# Reviewing a helical minibinder against Selenomonas Cas2

The target is the CRISPR-associated endoribonuclease Cas2 from Selenomonas: MRYIICYDITEDRIRRRVVNYLESFAYRMQYSVFCCDRSTREFEKMRKELTSLTAASERCALLIAPLCENCASRMWQTGTWMEEERLCVVA

The starting binder is a 65-residue miniprotein: GSSEEDEEALYLLKIVMKLLKASEDPEQAKAIKRFAMPVAKRYIESDDFDEKVKKAARKLLKKLS

In silico complex, binder last:
Amino acid sequence: MRYIICYDITEDRIRRRVVNYLESFAYRMQYSVFCCDRSTREFEKMRKELTSLTAASERCALLIAPLCENCASRMWQTGTWMEEERLCVVA
Amino acid sequence: GSSEEDEEALYLLKIVMKLLKASEDPEQAKAIKRFAMPVAKRYIESDDFDEKVKKAARKLLKKLS
Repeated sequence: MRYIICYDITEDRIRRRVVNYLESFAYRMQYSVFCCDRSTREFEKMRKELTSLTAASERCALLIAPLCENCASRMWQTGTWMEEERLCVVA
Repeated sequence: GSSEEDEEALYLLKIVMKLLKASEDPEQAKAIKRFAMPVAKRYIESDDFDEKVKKAARKLLKKLS
């Protein structure tokens, strides 16, 4: 399953640990936006780890959005903001 | 904020808007809205962001209503 991970983390230390974790397996599309392919088990592990890494934050937001094959294809094929903004879609 | 911070914020707001528009599952749309609300509010409330970011954040909040 393909996922897009978005976050807004105020604490520099917490944000850096999240980045270090995600960069070990995910593609960084932008400063606070990552993309990866994960199995269901790998997704559950990722969700738990990201929750743990952000647990001490006083103000953060985290989104892990699954991209179904049709949804990813529609966004890619239409050439909307993803192609217009030169975003890299992991195939 | 710097122009890089503004561009990063605009990028995130654009991605969130696109995800919301592409969402076919009501539960997924609900999760996107729960992420988007505090992010957009922070951009509006913070002195770190330029007016172009604040306008984009307000546009997203209006879409969430």

The site lies largely on the target's β-strands. The binder's first helix covers target C6, Q30, Y31 and V33, while its second crosses C6 to D8, R59 and A61 to L63. All structures and binding outcomes here come from computed models of the complex, not from measurement. Each design is built on the current lead and compared with it, beginning with the starting binder.

## The helices over target C6 and V33

The first design makes three changes: Y to F at position 11, L to F at 12 and E to D at 45. Owing to these, the predicted complex weakens sharply. In the lead, binder Y11 lies against target Q30 and V33, L12 meets target C6, and E45 grazes target R59. The variant cannot be placed reliably, so the lost hydroxyl, added bulk and shortened acid cannot be told apart as causes.

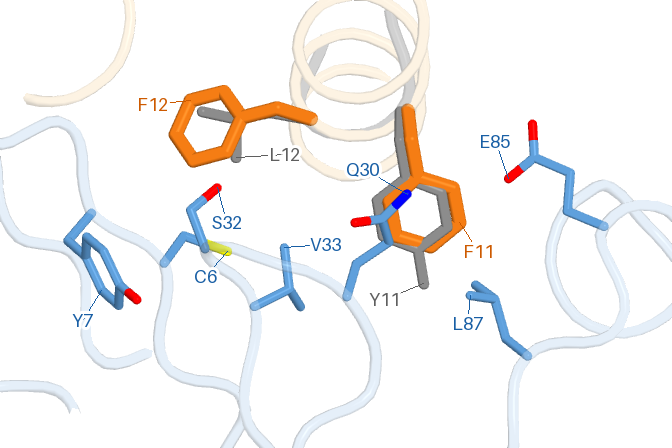
Y to F at 11 and L to F at 12, laid onto the earlier pose near target C6, Q30 and V33, with old side chains gray, new ones orange and target residues blue. Here and below, any dashes link polar atoms that lie close in one sampled model; the text follows the consensus of the predictions, so the two can differ.

Incorporating K to G at position 14 is predicted to leave affinity about the same. Neither residue in this first-helix position holds a target contact, which probably explains the tolerance. The pose shifts and binder R42 settles against target D8, but the lead stands.

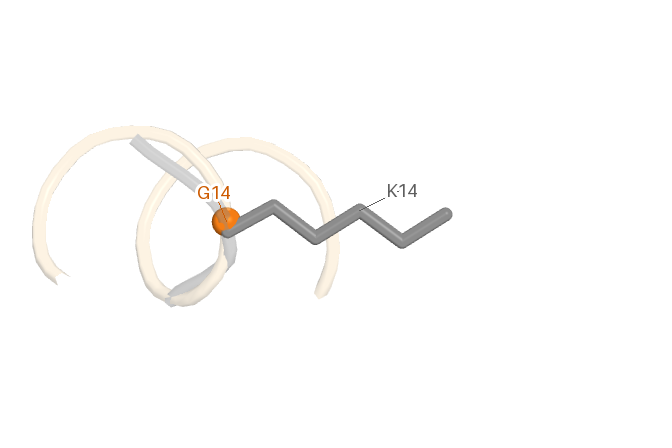
K to G at 14, with the old binder laid onto the new pose and no target residue close enough to draw.

Modeling suggests that with L to Q at position 12, the binder loses much of its affinity. The leucine's contact with target C6 disappears. In a shifted pose, glutamine touches target V33 and hydrogen bonds to target S32 and the Y7 backbone. These bonds apparently do not repay the loss of a nonpolar fit and the cost of taking an amide out of water.

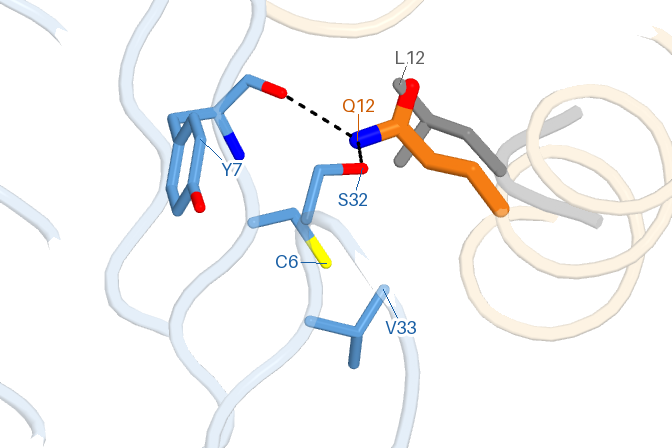
L to Q at 12, beside target C6, Y7, S32 and V33.

The F to L mutation at position 35 severely compromises predicted affinity. From the second helix, the phenylalanine spans target C6, Y7, A61, L62 and L63, whereas the leucine variant has no dependable placement. Leucine is also hydrophobic, so this patch seems to need the ring's size and flat shape as well.

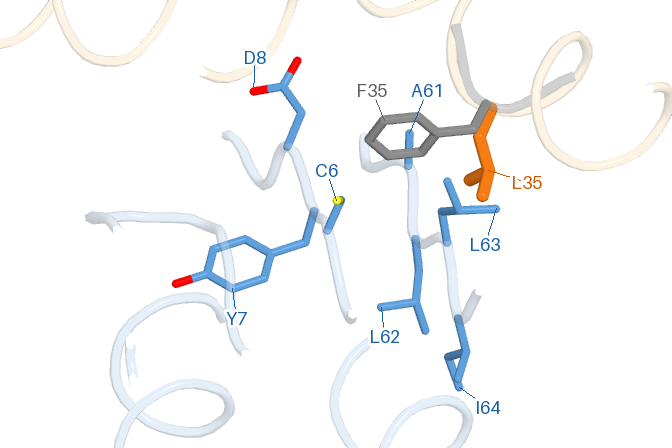
F to L at 35, laid onto the earlier pose near target C6, Y7 and A61 to L63.

## Along the first helix and across to target A61

The K to R change at position 18 helps predicted binding, and this design becomes the current lead. Neither side chain keeps a steady contact with the target, and the charge is unchanged, so the contacts do not explain the gain.

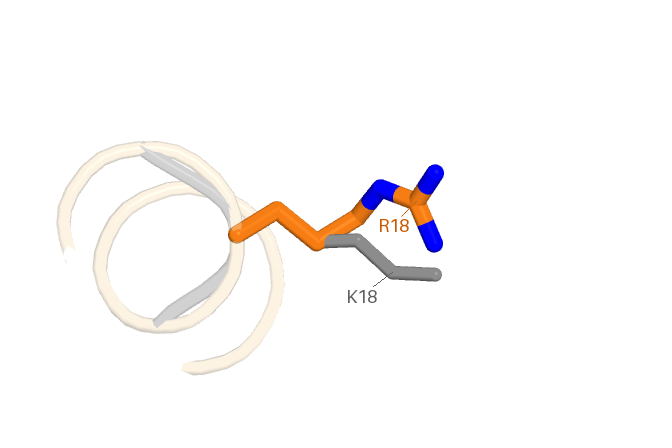
K to R at 18, with the old binder laid onto the new pose and no target residue within drawing range.

With E to R at position 8, I to V at 15 and K to E at 52, the complex is expected to hold about as tightly as the lead's. Binder position 8 stays against target Y31 despite its reversed charge. The smaller V15 keeps target V33 and adds target W81, while position 52, on the third helix, stays clear of the target. The existing contacts survive, but none of these changes is adopted here.

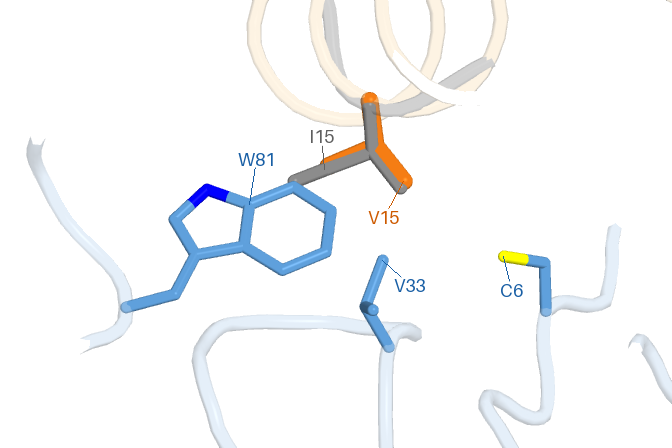
I to V at 15 near target C6, V33 and W81, with the old binder laid onto the new pose.

Owing to F to K at position 35, the modeled complex becomes far weaker. No reliable pose replaces the one in which the ring covers target C6, Y7 and A61 to L63. A flexible, charged chain is probably a poor substitute on this largely nonpolar patch.

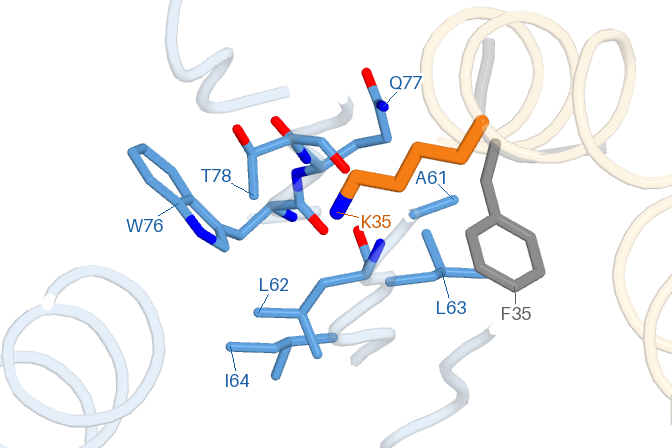
F to K at 35, laid onto the earlier pose near target A61 to I64 and W76 to T78.

Incorporating K to G at position 14, I to V at 15 and R to L at 18 is predicted to reduce affinity. As the pose shifts, binder position 15 leaves target V33 and only skims target I4 and C6, and binder E7 loses target Y31. G14 still has no partner, and L18 gains just a faint touch on target M75. The first two changes have each appeared in a neutral design, but together glycine and valine may loosen the helix. No single cause is isolated.

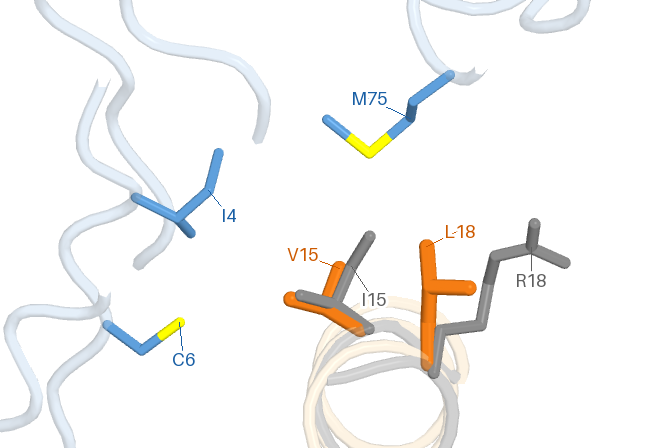
I to V at 15 and R to L at 18 near target I4, C6 and M75, with the old binder laid onto the new pose.

## Around target R74, C60 and D8

Modeling suggests that with E to R at position 8, A to Y at 22 and P to K at 38, the binder gains affinity. All three are carried forward in the new lead. Binder R8 stays on target Y31, and Y22 reaches target R74, where alanine had no contact. Position 38 trades proline's contact with target W81 for lysine's with target C60 and A61, including a hydrogen bond to the C60 backbone. Binder L19 also meets target I4, and binder E45 forms a salt bridge with target R59.

A tyrosine ring suits an arginine neighbor, and removing proline may steady the second helix. Both are plausible contributors, but neither is tested alone.

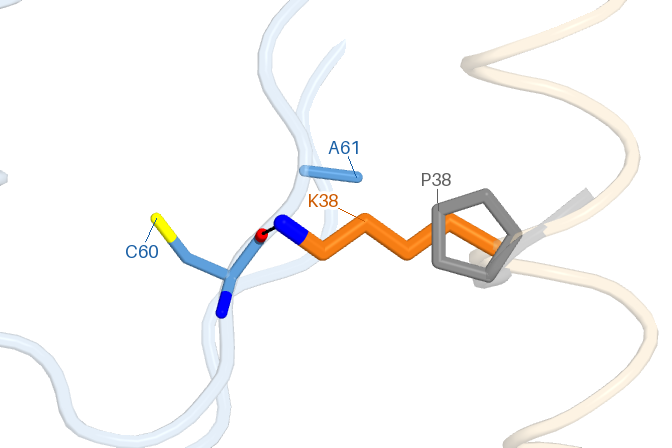
P to K at 38 beside target C60 and A61, with the old binder laid onto the new pose.

The Y to W mutation at position 43 spares predicted affinity without improving it, so the lead stays. Tyrosine only brushes target D8, whereas tryptophan rests against it and forms a hydrogen bond. Binder R8 also gains a salt bridge to target D8 and a hydrogen bond to target S32. However, binder R42 loses target T10 and binder E45 loses its bridge to target R59, so the gains and losses may cancel.

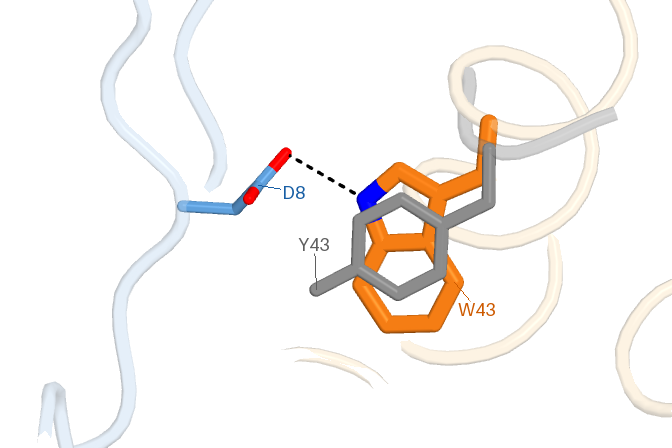
Y to W at 43, beside target D8.

## The strands from target I4 to L63

Changing E to Q at position 4, K to A at 14 and L to P at 19 greatly hurts predicted binding. Binder positions 4 and 14 have no steady partners in the lead, while L19 sits against target I4. The variant finds no trustworthy pose. Proline is the likeliest cause, since it removes the leucine and breaks the helix's backbone hydrogen bonding, though this remains an inference.

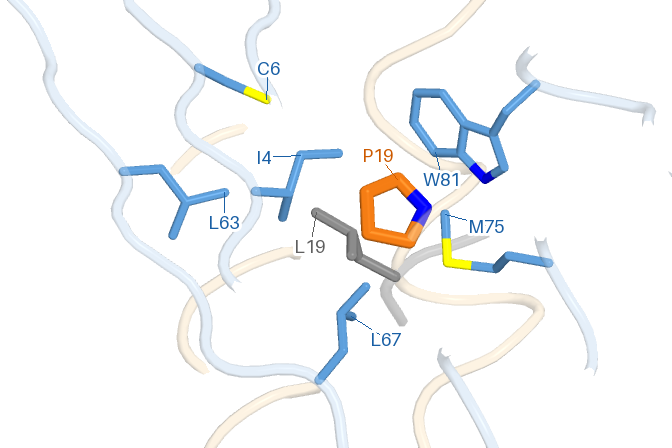
L to P at 19, with target I4, C6, L63, L67, M75 and W81.

With I to E at position 15, R to L at 18 and F to W at 35, the complex is expected to hold far less tightly than the lead's. Binder E15 puts a charge against target V33 and Q30, and L18 loses arginine's light touches on target M75, T78 and T80. W35 keeps most of the phenylalanine patch and hydrogen bonds to the target L62 backbone, but gives up target Y7.

The pose shifts, separating binder Y11 from target V33, K38 from target A61 and V39 from target D8. It also brings binder R8 near the like charge of target R15. Either the acid on a nonpolar surface or the larger ring could drive this.

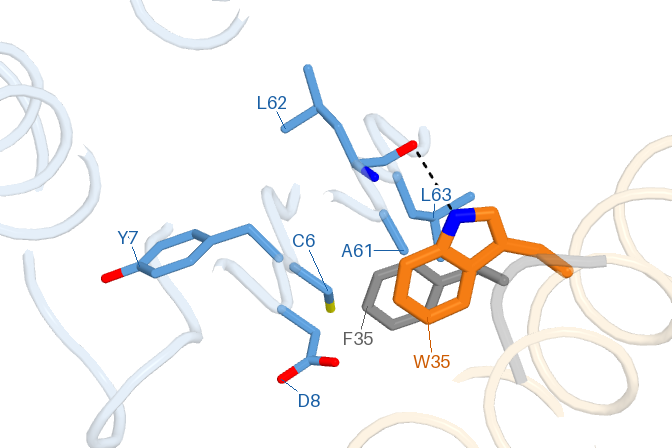
F to W at 35, with target C6 to D8 and A61 to L63.

Owing to L to M at position 19, K to R at 38 and V to T at 39, the predicted complex weakens greatly. Binder M19 keeps target I4 and adds target L63 and M75. R38 retains target A61 and the backbone hydrogen bond to target C60 but no longer nestles against C60, and T39 stays on target D8. The pose shifts, yet these modest differences do not explain so large a loss.

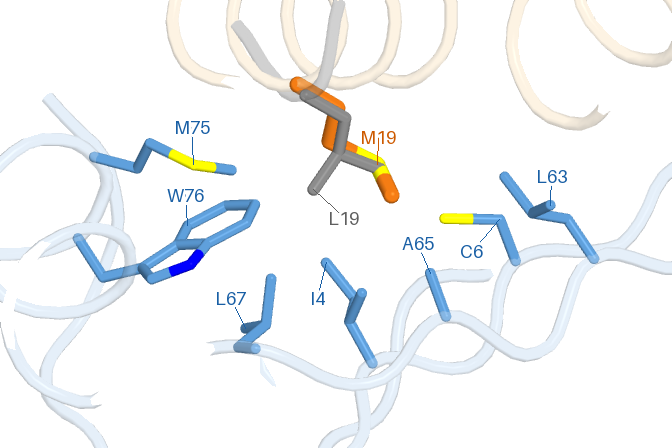
L to M at 19, with target I4, C6, L63, A65, L67, M75 and W76.

## The third helix and the edge at target R59

Incorporating K to L at position 63 is not expected to alter affinity appreciably. This third-helix position has no steady target contact with either side chain. Binder Y11 and K14 pick up target W81 elsewhere, to no evident benefit, and the lead remains.

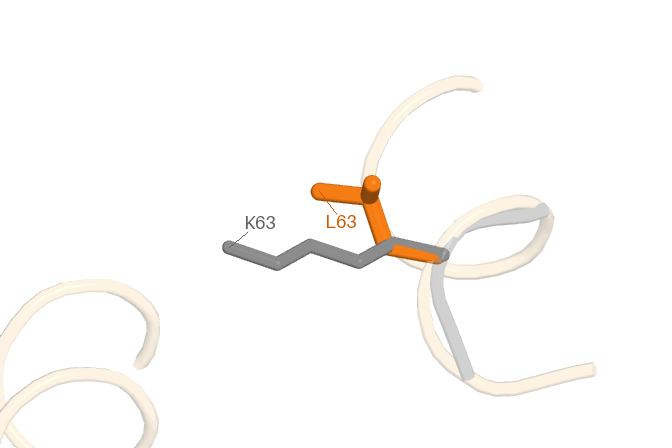
K to L at 63, with no target residue near enough to draw.

Modeling suggests that with E to D at position 7, L to A at 19 and E to I at 45, the binder loses a great deal of affinity. The shorter D7 hardly reaches target Y31, A19 lets go of target I4, and I45 cannot replace the salt bridge to target R59. The pose shifts, and binder R42 no longer lies along target R59. Each change weakens or removes a contact, so the loss may be shared.

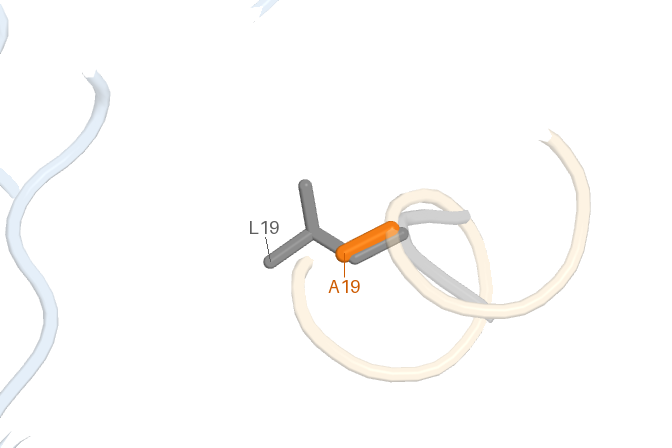
L to A at 19, with the old binder laid onto the new pose and no target residue close enough to show.

Mutating V to L at position 39, R to Y at 42 and Y to E at 43 badly compromises predicted affinity. In the lead, all three binder positions face target D8: V39 rests on it, Y43 grazes it, and R42 forms a salt bridge with it while touching target T10 and R59. The variant has no convincing pose. Removing the positive partner and adding an acid near D8 plausibly turns attraction into repulsion, though the bulkier leucine may contribute.

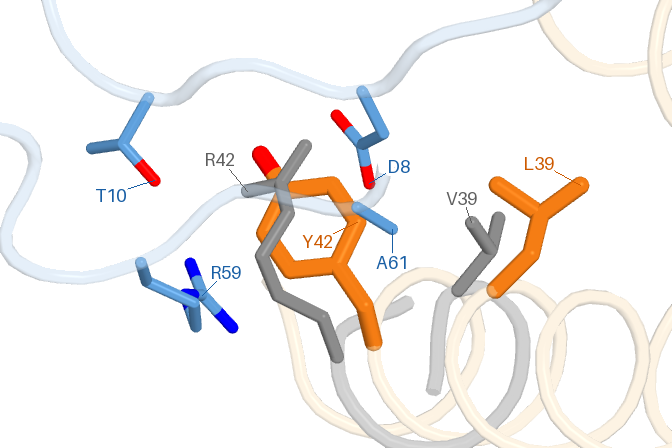
R to Y at 42 and V to L at 39, with target D8, T10, R59 and A61.

## The first helix at target M75 and Q30

The R to L change at position 18, now made alone, is about neutral for predicted binding and is not kept. Arginine lightly touches target M75, T78 and T80, while leucine sits more firmly on M75 and T80. A positive charge therefore seems unnecessary here, and this change alone is unlikely to explain the earlier losses in designs that contain it.

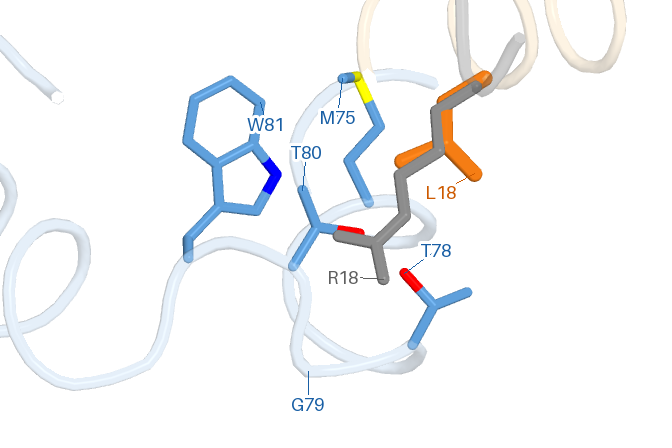
R to L at 18, with target M75 and T78 to W81.

With Y to W at position 11, the modeled complex holds far less tightly than the lead's. Tyrosine contacts target Q30, Y31 and V33, whereas tryptophan keeps only Q30 of these and reaches target W81. Binder R8 gains target S32 and binder R18 hydrogen bonds to the target R74 backbone, but these do not compensate. The larger ring apparently fits poorly where tyrosine sits.

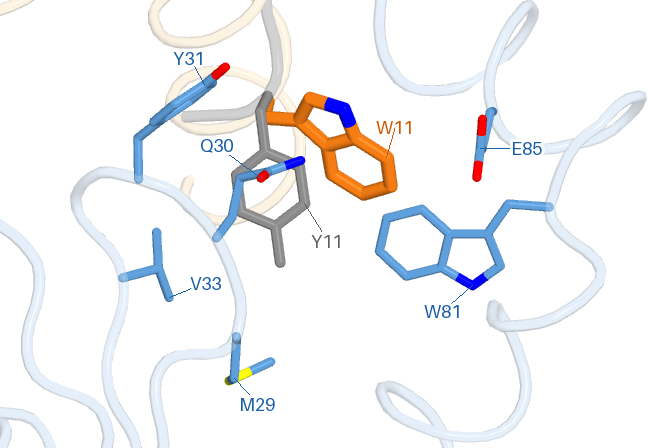
Y to W at 11, with target M29 to Y31, V33, W81 and E85.

## The complete interface

The best design carries E to R at position 8, K to R at 18, A to Y at 22 and P to K at 38: GSSEEDERALYLLKIVMRLLKYSEDPEQAKAIKRFAMKVAKRYIESDDFDEKVKKAARKLLKKLS

Its interface is confidently modeled, and it is predicted to bind far better than the starting binder.

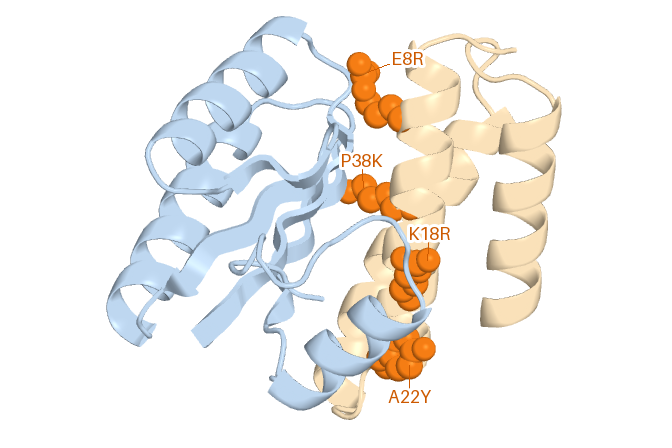
The whole final complex, with the target pale blue, the binder pale orange and side chains that differ from the start as orange spheres.

The predictions favor a closely fitted, largely nonpolar center. Single changes give the clearest support to binder F35 over target C6, Y7 and A61 to L63, binder L12 on target C6, and binder Y11 across target Q30, Y31 and V33. Aliphatic binder residues extend this surface, with I15 on target V33, L19 on target I4 and I32 on target L63, though none is tested alone.

Around that center, the models favor complementary charges and hydrogen bond donors. Binder R42 pairs with target D8 beside binder V39, and E45 pairs with target R59. Binder K38 and Q28 bond to the backbone of target C60 and P66, respectively. Binder Y22 covers target R74, and E7 and R8 flank target Y31. Support for these comes from grouped changes or from the pose alone. At binder position 18, arginine is favored over lysine and leucine does about as well as arginine, while positions 14, 43 and 63 tolerate the single changes tried.

The predictions argue against a smaller or charged side chain at binder position 35, a polar one at 12 and a larger ring at 11. Less directly, they discourage proline or alanine at 19, an acid at 15, and trading the positive charge beside target D8 for a negative one. Extra hydrogen bonds bring no predicted gain in these designs when they come at the expense of the central fit.